# Antibody contacts on the dystrophin calponin-homology domain

A tryptophan on a helix, beside a phenylalanine from another helix, was the landmark of this site on the calponin-homology domain of human dystrophin. The binder was an antibody Fv. Every structure and binding outcome described here was predicted by a model, and none was measured.

Target sequence: DVQKKTFTKWVNAQFSKFGKQHIENLFSDLQDGRRLLDLLEGLTGQKLPKEKGSTRVHALNNVNKALRVLQNNNVDLVNIGSTDIVDGNHKLTLGLIWNIILHWQ

Starting Fv: VH: EVQLVQSGAEVKKPGASVKVSCKASGYEFIMYIIHWVRQAPGQGLEWIGYIQPVWDTRTYARKFQGRVTMTADTSTSTVYMELSSLRSEDTAVYYCARTRTPKYNDLGYWGQGTLVTVSS VL: DVQVTQSPSSLSASVGDRVTITCRSSQSLLDSSGKNLLSWYLHKPGKAPQLLIYEASNRASGVPDRFSGSGSGTDFTLTISSLQPEDFATYYCQQTYEVPLTFGQGTKVEIK

Structure prediction before any mutation:
Amino acid sequence: DVQKKTFTKWVNAQFSKFGKQHIENLFSDLQDGRRLLDLLEGLTGQKLPKEKGSTRVHALNNVNKALRVLQNNNVDLVNIGSTDIVDGNHKLTLGLIWNIILHWQ
Amino acid sequence: EVQLVQSGAEVKKPGASVKVSCKASGYEFIMYIIHWVRQAPGQGLEWIGYIQPVWDTRTYARKFQGRVTMTADTSTSTVYMELSSLRSEDTAVYYCARTRTPKYNDLGYWGQGTLVTVSS
Amino acid sequence: DVQVTQSPSSLSASVGDRVTITCRSSQSLLDSSGKNLLSWYLHKPGKAPQLLIYEASNRASGVPDRFSGSGSGTDFTLTISSLQPEDFATYYCQQTYEVPLTFGQGTKVEIK
């Protein structure tokens, strides 16, 4: 999938700038919200603490925090919820990353 | 270095079609929008339309609806513009241009242009 | 459709002159994020157009600082503070607020 490859490459270019580990699979590696918070921390300069646990509720809280940061930065998030990302929905995960790209690229 | 390299000049008869290519390099092809703009002799710049490869969507100026088709080939990083039912008024230099950013439509990078001459 | 109109259509100037070109839009080009979506291009025959100014006032990469853009809403100006020999060209404004992305008719700057 061309979008998956291209968006993964963009995210990893950001992580290289921030000195953070690369992701391998865009759809699964963002599910717990931790790598999204890493990405947004680097892009915004804000400290974004992660949940200390690894349950589904912790993942949803991490993703909800990420979505709130994006909303506060005027990123369009119509029809993207935290459950979509935690469940690894391909279309909505791609949409989320694209909106991040539009804002920061 | 971002580059857009267009196919060579074309001479066509009225009623024919022309397909101009624009090969992109130096950037992530699908992330940016490619526009087509033309300039007829003695005239200003005229916007034809654009294609957004990331979602395979396109938008054309009303004047060209029904006569223009834009396509993208992601495997070769090439955009094509085909203009059919050519008339003498379609004689122009045709440019492809890439947006400066993925979001905004200011045209930061331009191909060298392709002269299309339509004559009987 | 949004129309943009340039003035003058042509002008003659000497090297070192200050040159101003205006662009007027049939409606406001101010978007919801506070950006004025108006661009300026330089175009010489046989060459591709070159982006000079984006978002009304930002110089594109590599554009000399003698070029500046100003204005907001419906009225915009391109200024060349001290005209150089390479600046004799045709200049176009373009609104990028909504499709179709219309250009002004052009302003030809000639040496005199």

Numbering is sequential along each chain. The prefixes H: and L: mark the binder's heavy and light chains, and unprefixed residues belong to the target. Each candidate was made from, and compared with, the best design so far, called the baseline.

At the start, H:Glu28 in CDR-H1 formed a salt bridge with Lys9, H:Ile30 and H:Met31 lay against the target's first helix, and H:Tyr32 hydrogen-bonded to Gln105. In CDR-H2, H:Val54 and H:Trp55 met the aromatic pair, Phe7 and Trp98. In CDR-H3, H:Pro102 rested on Gln105 and H:Lys103 on Leu102.

## The heavy-chain loops, from Gln105 to the first helix

For the H:Pro102Ser candidate, predicted affinity fell relative to the baseline. Serine traded proline's packing against Gln105 for hydrogen bonds to that residue, including a backbone bond. H:Met31 shifted from Trp10 and Gln105 to Ile101, H:Thr74 reached Val2, and H:Val54 lost its backbone hydrogen bond to Gln3. Proline's ring restricts the backbone, so it may have held a loop shape worth more than the new polar contacts.

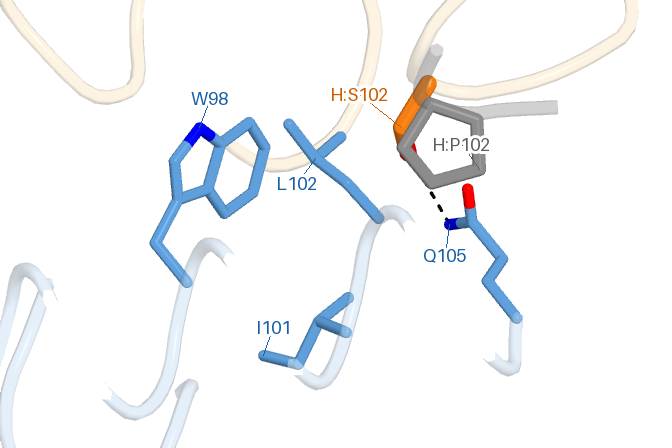
H:Pro102Ser, with the old side chain in gray, the new one in orange, and target residues Trp98, Ile101, Leu102 and Gln105 in blue. In every panel, a dashed line is a polar contact in that particular model; some don't hold up in repeat predictions, and the text doesn't count them.

The candidate combining H:Met31His, H:Val54Phe and H:Trp55Leu looked like a far worse binder than the baseline in the model. Methionine had touched Thr6, Trp10 and Gln105, while valine and tryptophan had covered Phe7 and Trp98. Afterwards the Fv could not be placed reliably. Changing polarity and shape across this largely nonpolar patch probably spoiled the fit, although no single replacement could be blamed.

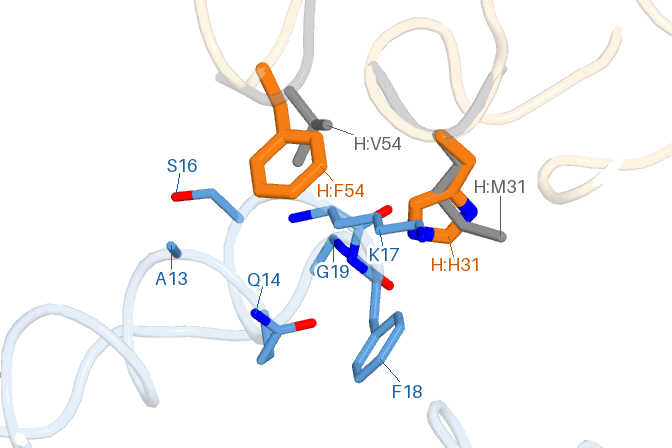
H:Met31His and H:Val54Phe, with the old binder laid onto the new pose, near target residues including Gln14, Lys17 and Phe18.

Next to the baseline, the H:Pro102Leu candidate was predicted to bind worse. Leucine kept the packing against Gln105 and added a backbone hydrogen bond, but H:Tyr32 lost its own bond to that residue. H:Met31 left Trp10 and Gln105 for Phe7 and Ile101, and H:Thr74 again met Val2. A polar and a nonpolar substitute had now both fallen short, which pointed to proline's backbone geometry.

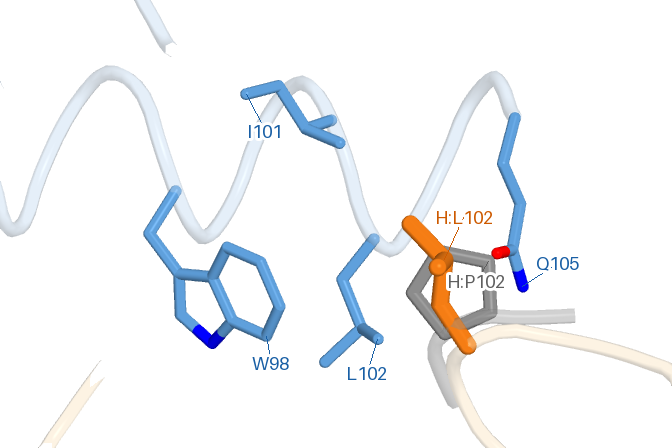
H:Pro102Leu beside target residues Trp98, Ile101, Leu102 and Gln105.

Together, H:Met31Leu, H:Val54Arg and H:Lys103Val greatly worsened modelled binding. The original residues had reached Thr6, Trp10 and Gln105 from CDR-H1, Gln3 and the aromatic pair from CDR-H2, and Leu102 from CDR-H3. No dependable arrangement of the new complex emerged. A long, charged arginine may have been hard to fit in valine's place, but its effect was not isolated.

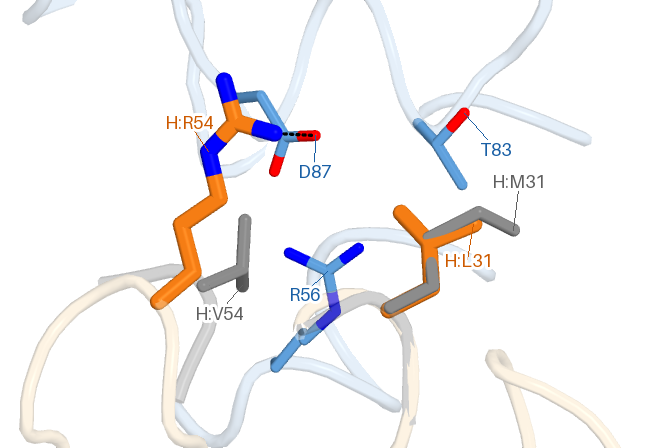
H:Met31Leu and H:Val54Arg, with the old binder laid onto the new pose, near target residues Arg56, Thr83 and Asp87.

In simulations of the complex, the H:Ile30His candidate bound far less favorably than the baseline. Isoleucine had nestled against Val2, Gln3 and Thr6, whereas histidine left the binding position uncertain. This end of the helix seemed to suit a branched aliphatic side chain better than a flat, polar ring.

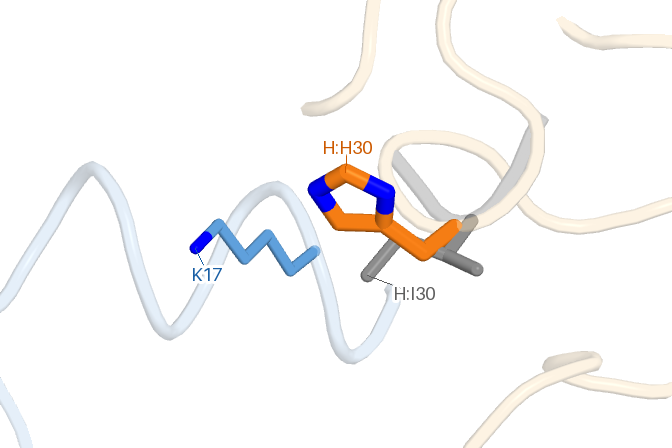
H:Ile30His, with the old binder laid onto the new pose, near target residue Lys17.

With H:Trp55Val, the complex was expected to form much less readily. The indole had lain against Phe7 and Trp98, and without it the model found no convincing placement. Valine is also hydrophobic, so the missing property was probably reach or a broad aromatic face.

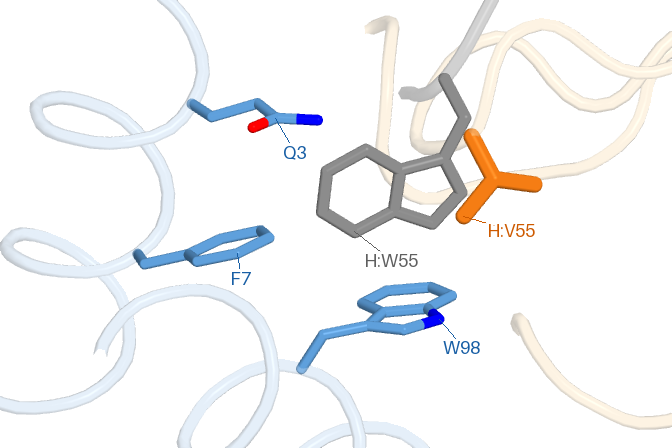
H:Trp55Val with target residues Gln3, Phe7 and Trp98.

For the candidate carrying H:Glu28Asp, H:Trp55Phe and H:Thr99Gly, computed affinity fell. Aspartate, a carbon shorter than glutamate, lost the salt bridge and only grazed Lys9 and Thr6. Phenylalanine kept Trp98 and met Gln3 but gave up Phe7, while position H:99 had no lasting contact in either form. H:Ile30 lost its packing with Gln3, H:Val54 lost its hydrogen bond there, and H:Met31 exchanged Gln105 for Ile101. Any of the replacements could have contributed, and the starting design remained the baseline.

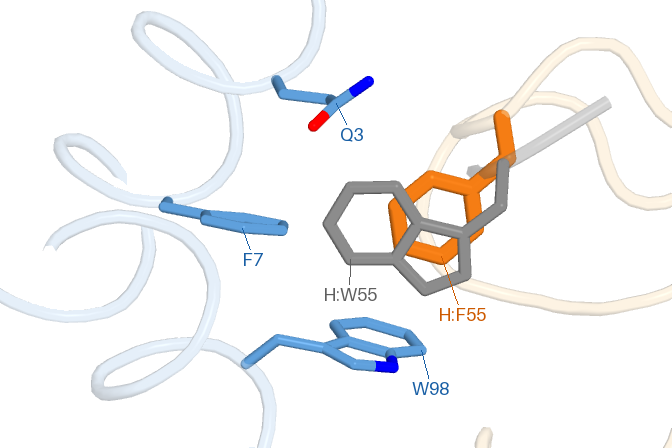
H:Trp55Phe with target residues Gln3, Phe7 and Trp98.

## CDR-L3 and the CDR-H1 side of the site

The L:Glu98Lys candidate looked like a better binder than the baseline in the prediction, and it was carried forward. Neither side chain at this CDR-L3 position stayed in contact with the target. Reversing the charge might have altered longer-range electrostatics or loop conformation, but the contacts did not explain the gain.

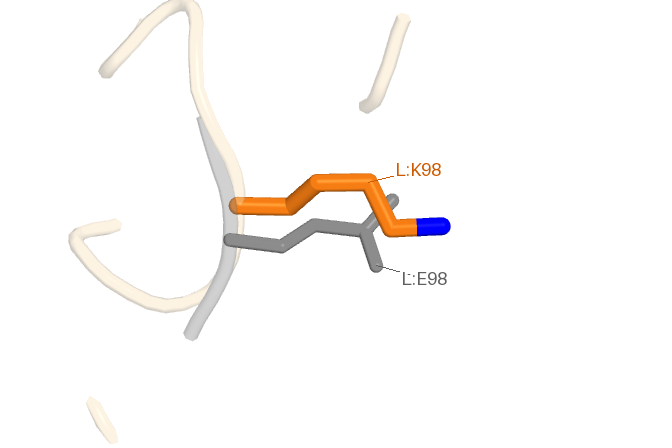
L:Glu98Lys, with no target residue close enough to be drawn.

Next to this new baseline, the H:Met31Leu candidate was predicted to bind about equally well, and it was not kept. Leucine retained Thr6 but lay against Phe7 and Ile101 in place of Trp10 and Gln105. These similarly sized nonpolar side chains apparently offered comparable packing with different neighbors.

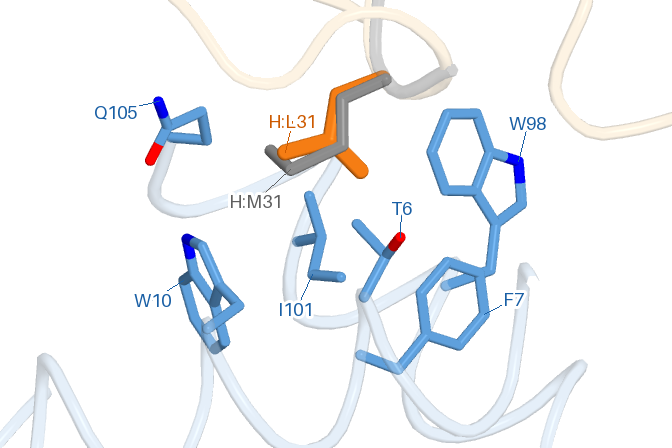
H:Met31Leu among target residues Thr6, Phe7, Trp10, Trp98, Ile101 and Gln105.

H:Met31Gly sharply worsened computed binding. It removed the side chain that had touched Thr6, Trp10 and Gln105, and the Fv no longer had a well-defined position on the target. Since leucine had been tolerated, the likely need was nonpolar bulk, though glycine may also have loosened the loop.

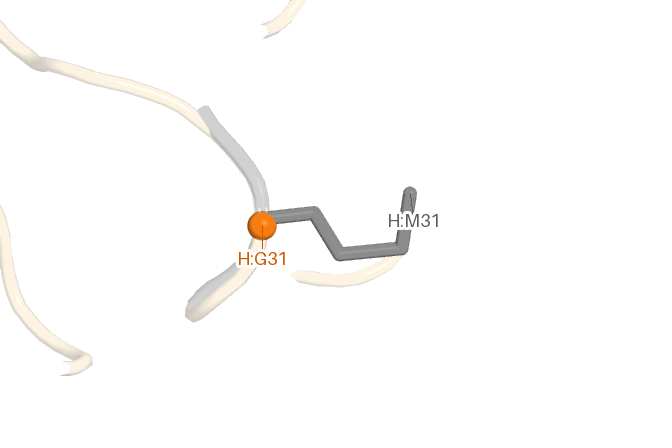
H:Met31Gly, with the old binder laid onto the new pose and no target residue near enough to show.

In simulations, the candidate with H:Met31Leu, L:Tyr97Leu and L:Val99Thr bound slightly more favorably, and it became the baseline. H:Leu31 again sat against Thr6, Phe7 and Ile101, while the CDR-L3 positions made no persistent contact before or after. Because H:Met31Leu alone had been neutral, the small gain presumably involved the light-chain replacements or the combination, by a route the contacts did not reveal.

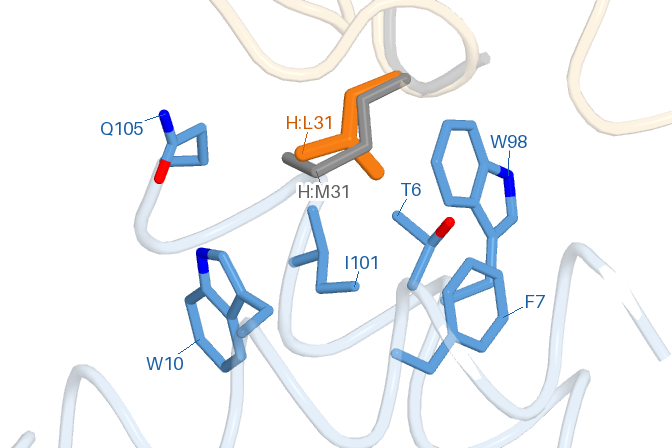
H:Met31Leu with target residues Thr6, Phe7, Trp10, Trp98, Ile101 and Gln105.

After H:Ile33Asn, the complex was expected to form slightly more readily, and this replacement also joined the baseline. The position follows H:Tyr32 in CDR-H1, but neither isoleucine nor the more polar asparagine steadily engaged the target. Any benefit was probably indirect.

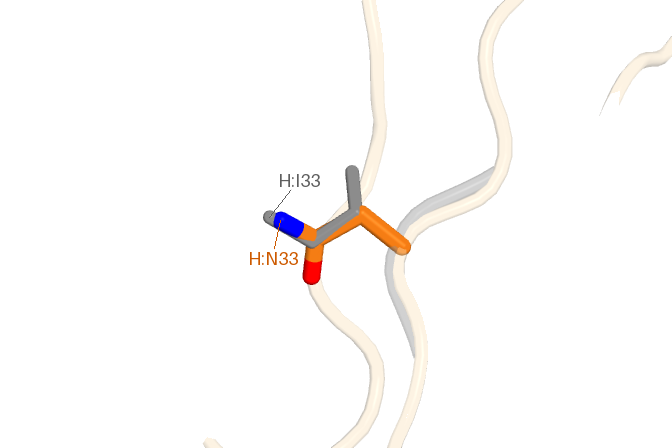
H:Ile33Asn, with no target residue within drawing range.

## CDR-H2 and CDR-H3 around Trp98

For the candidate with H:Pro53Leu, H:Asp56Asn and H:Leu107Thr, predicted affinity stayed about level, and the baseline was retained. None of these positions held a stable target contact in either design. H:Pro102 gained packing against Trp98, without an evident net benefit.

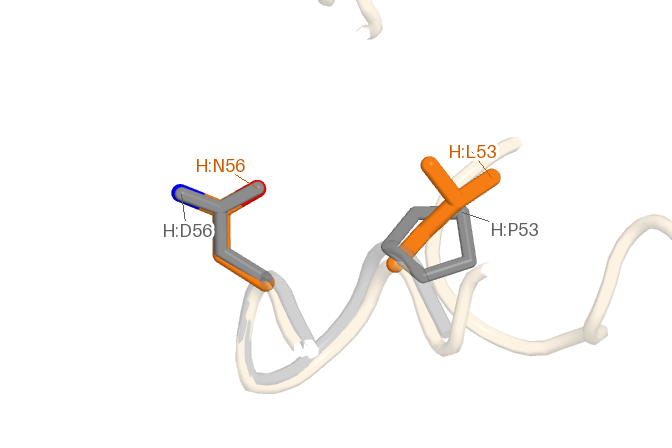
H:Pro53Leu and H:Asp56Asn, with no target residue close enough to be drawn.

The H:Pro102Thr candidate looked like a far worse binder in the model. Threonine lay against Trp98 and Leu102 rather than Gln105. H:Trp55 gained Leu94, but H:Leu31 lost Phe7 and Ile101. As with serine and leucine, replacing the proline rearranged contacts in CDR-H1, suggesting that it helped set how the whole heavy chain sat on the target.

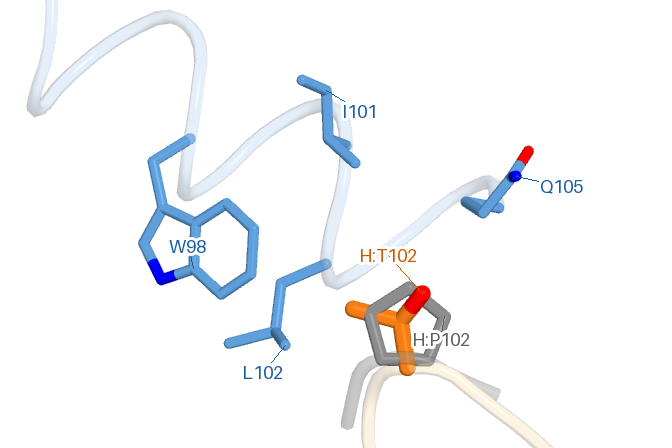
H:Pro102Thr beside target residues Trp98, Ile101, Leu102 and Gln105.

Next to the baseline, the candidate with H:Trp55Phe alone was predicted to bind worse. The smaller ring held Trp98 but no longer reached Phe7. H:Leu31 also moved from Phe7 to Trp98, and H:Ile30 lost Gln3. A phenyl ring seemed to do only part of the indole's job of spanning the aromatic pair.

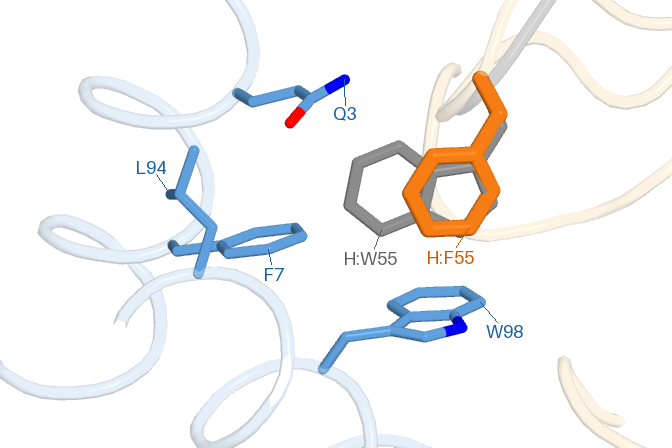
H:Trp55Phe with target residues Gln3, Phe7, Leu94 and Trp98.

The combination of H:Pro53Leu, H:Arg58Lys and H:Thr101Ile left modelled binding about where it was, and it was not adopted. The altered CDR-H2 positions still lacked any regular contact, and isoleucine merely brushed Gln105, as threonine had. H:Trp55 picked up Leu94 while H:Leu31 lost Phe7. That same loss of Phe7 was therefore unlikely to explain the preceding declines by itself.

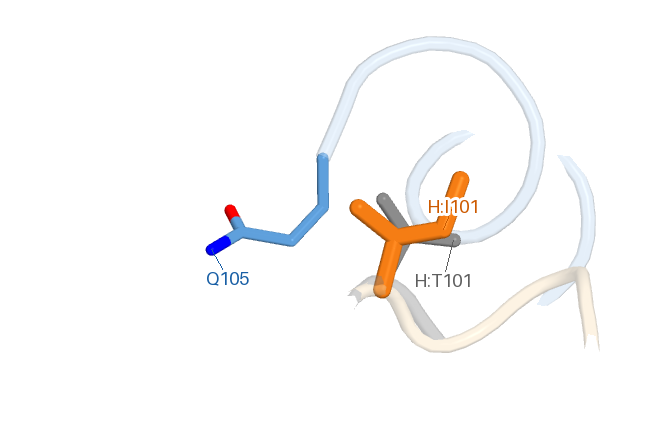
H:Thr101Ile beside target residue Gln105.

In simulations, the H:Trp55Ile candidate bound far less favorably than the baseline. Isoleucine lost both Phe7 and Trp98 and made only glancing contact with Gln3. H:Leu31 reached Trp98, which did not compensate. As with valine, a branched aliphatic side chain appeared unable to stand in for the large, flat ring.

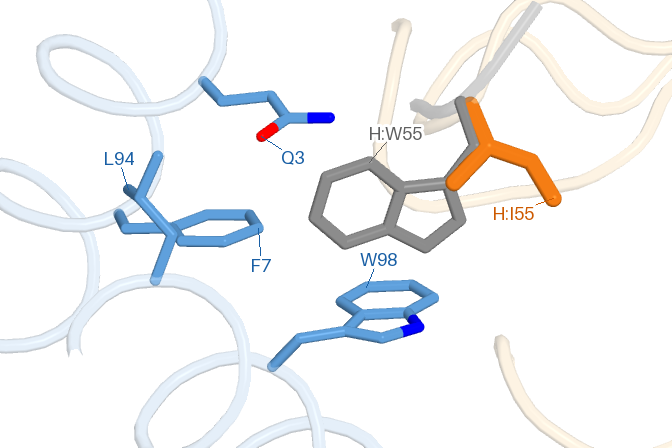
H:Trp55Ile with target residues Gln3, Phe7, Leu94 and Trp98.

With H:Trp55Phe, H:Thr57Ile and H:Arg58Lys, the complex was expected to form less readily. Phenylalanine again kept Trp98 without Phe7, H:Leu31 gained Trp98, and positions H:57 and H:58 had no sustained contact before or after. The result resembled that of H:Trp55Phe alone, so the smaller ring was the likely cause.

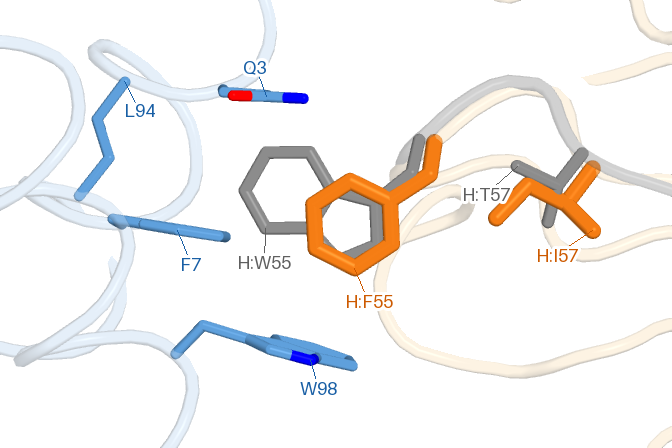
H:Trp55Phe and H:Thr57Ile with target residues Gln3, Phe7, Leu94 and Trp98.

## The whole interface

The best design carried H:Met31Leu, H:Ile33Asn, L:Tyr97Leu, L:Glu98Lys and L:Val99Thr. It was predicted to bind far better than the starting Fv, and its interface was modelled with confidence.

Final Fv: VH: EVQLVQSGAEVKKPGASVKVSCKASGYEFILYNIHWVRQAPGQGLEWIGYIQPVWDTRTYARKFQGRVTMTADTSTSTVYMELSSLRSEDTAVYYCARTRTPKYNDLGYWGQGTLVTVSS VL: DVQVTQSPSSLSASVGDRVTITCRSSQSLLDSSGKNLLSWYLHKPGKAPQLLIYEASNRASGVPDRFSGSGSGTDFTLTISSLQPEDFATYYCQQTLKTPLTFGQGTKVEIK

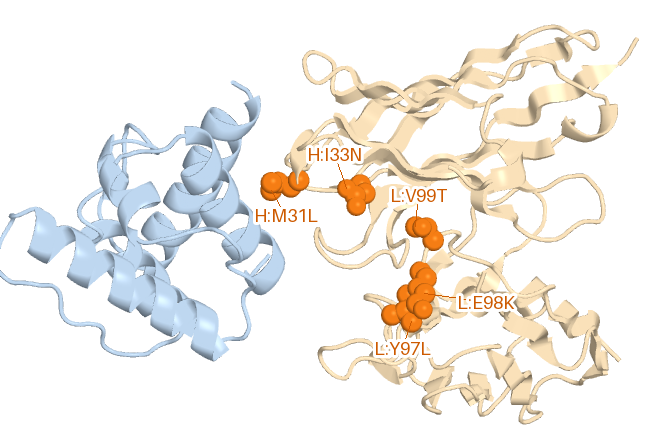
The final complex, with the target in pale blue, the binder in pale orange, and side chains that differ from the start as orange spheres.

The predictions favored a largely nonpolar heavy-chain surface centered on Phe7 and Trp98. They preferred tryptophan at H:55 to span that pair, proline at H:102 beside Gln105, isoleucine over histidine at H:30, and a medium-sized nonpolar residue, leucine or methionine, at H:31. The best design also kept H:Val54 against the aromatic pair with its backbone bond to Gln3, the salt bridge from H:Glu28 to Lys9, and the hydrogen bond from H:Tyr32 to Gln105, although none of these residues was tested alone.

Every predicted gain involved positions outside the direct contacts, most clearly lysine at L:98. The predictions thus favored preserving the contact core while varying its surroundings, and avoiding a smaller side chain at H:55, histidine at H:30, glycine at H:31 or the loss of proline at H:102.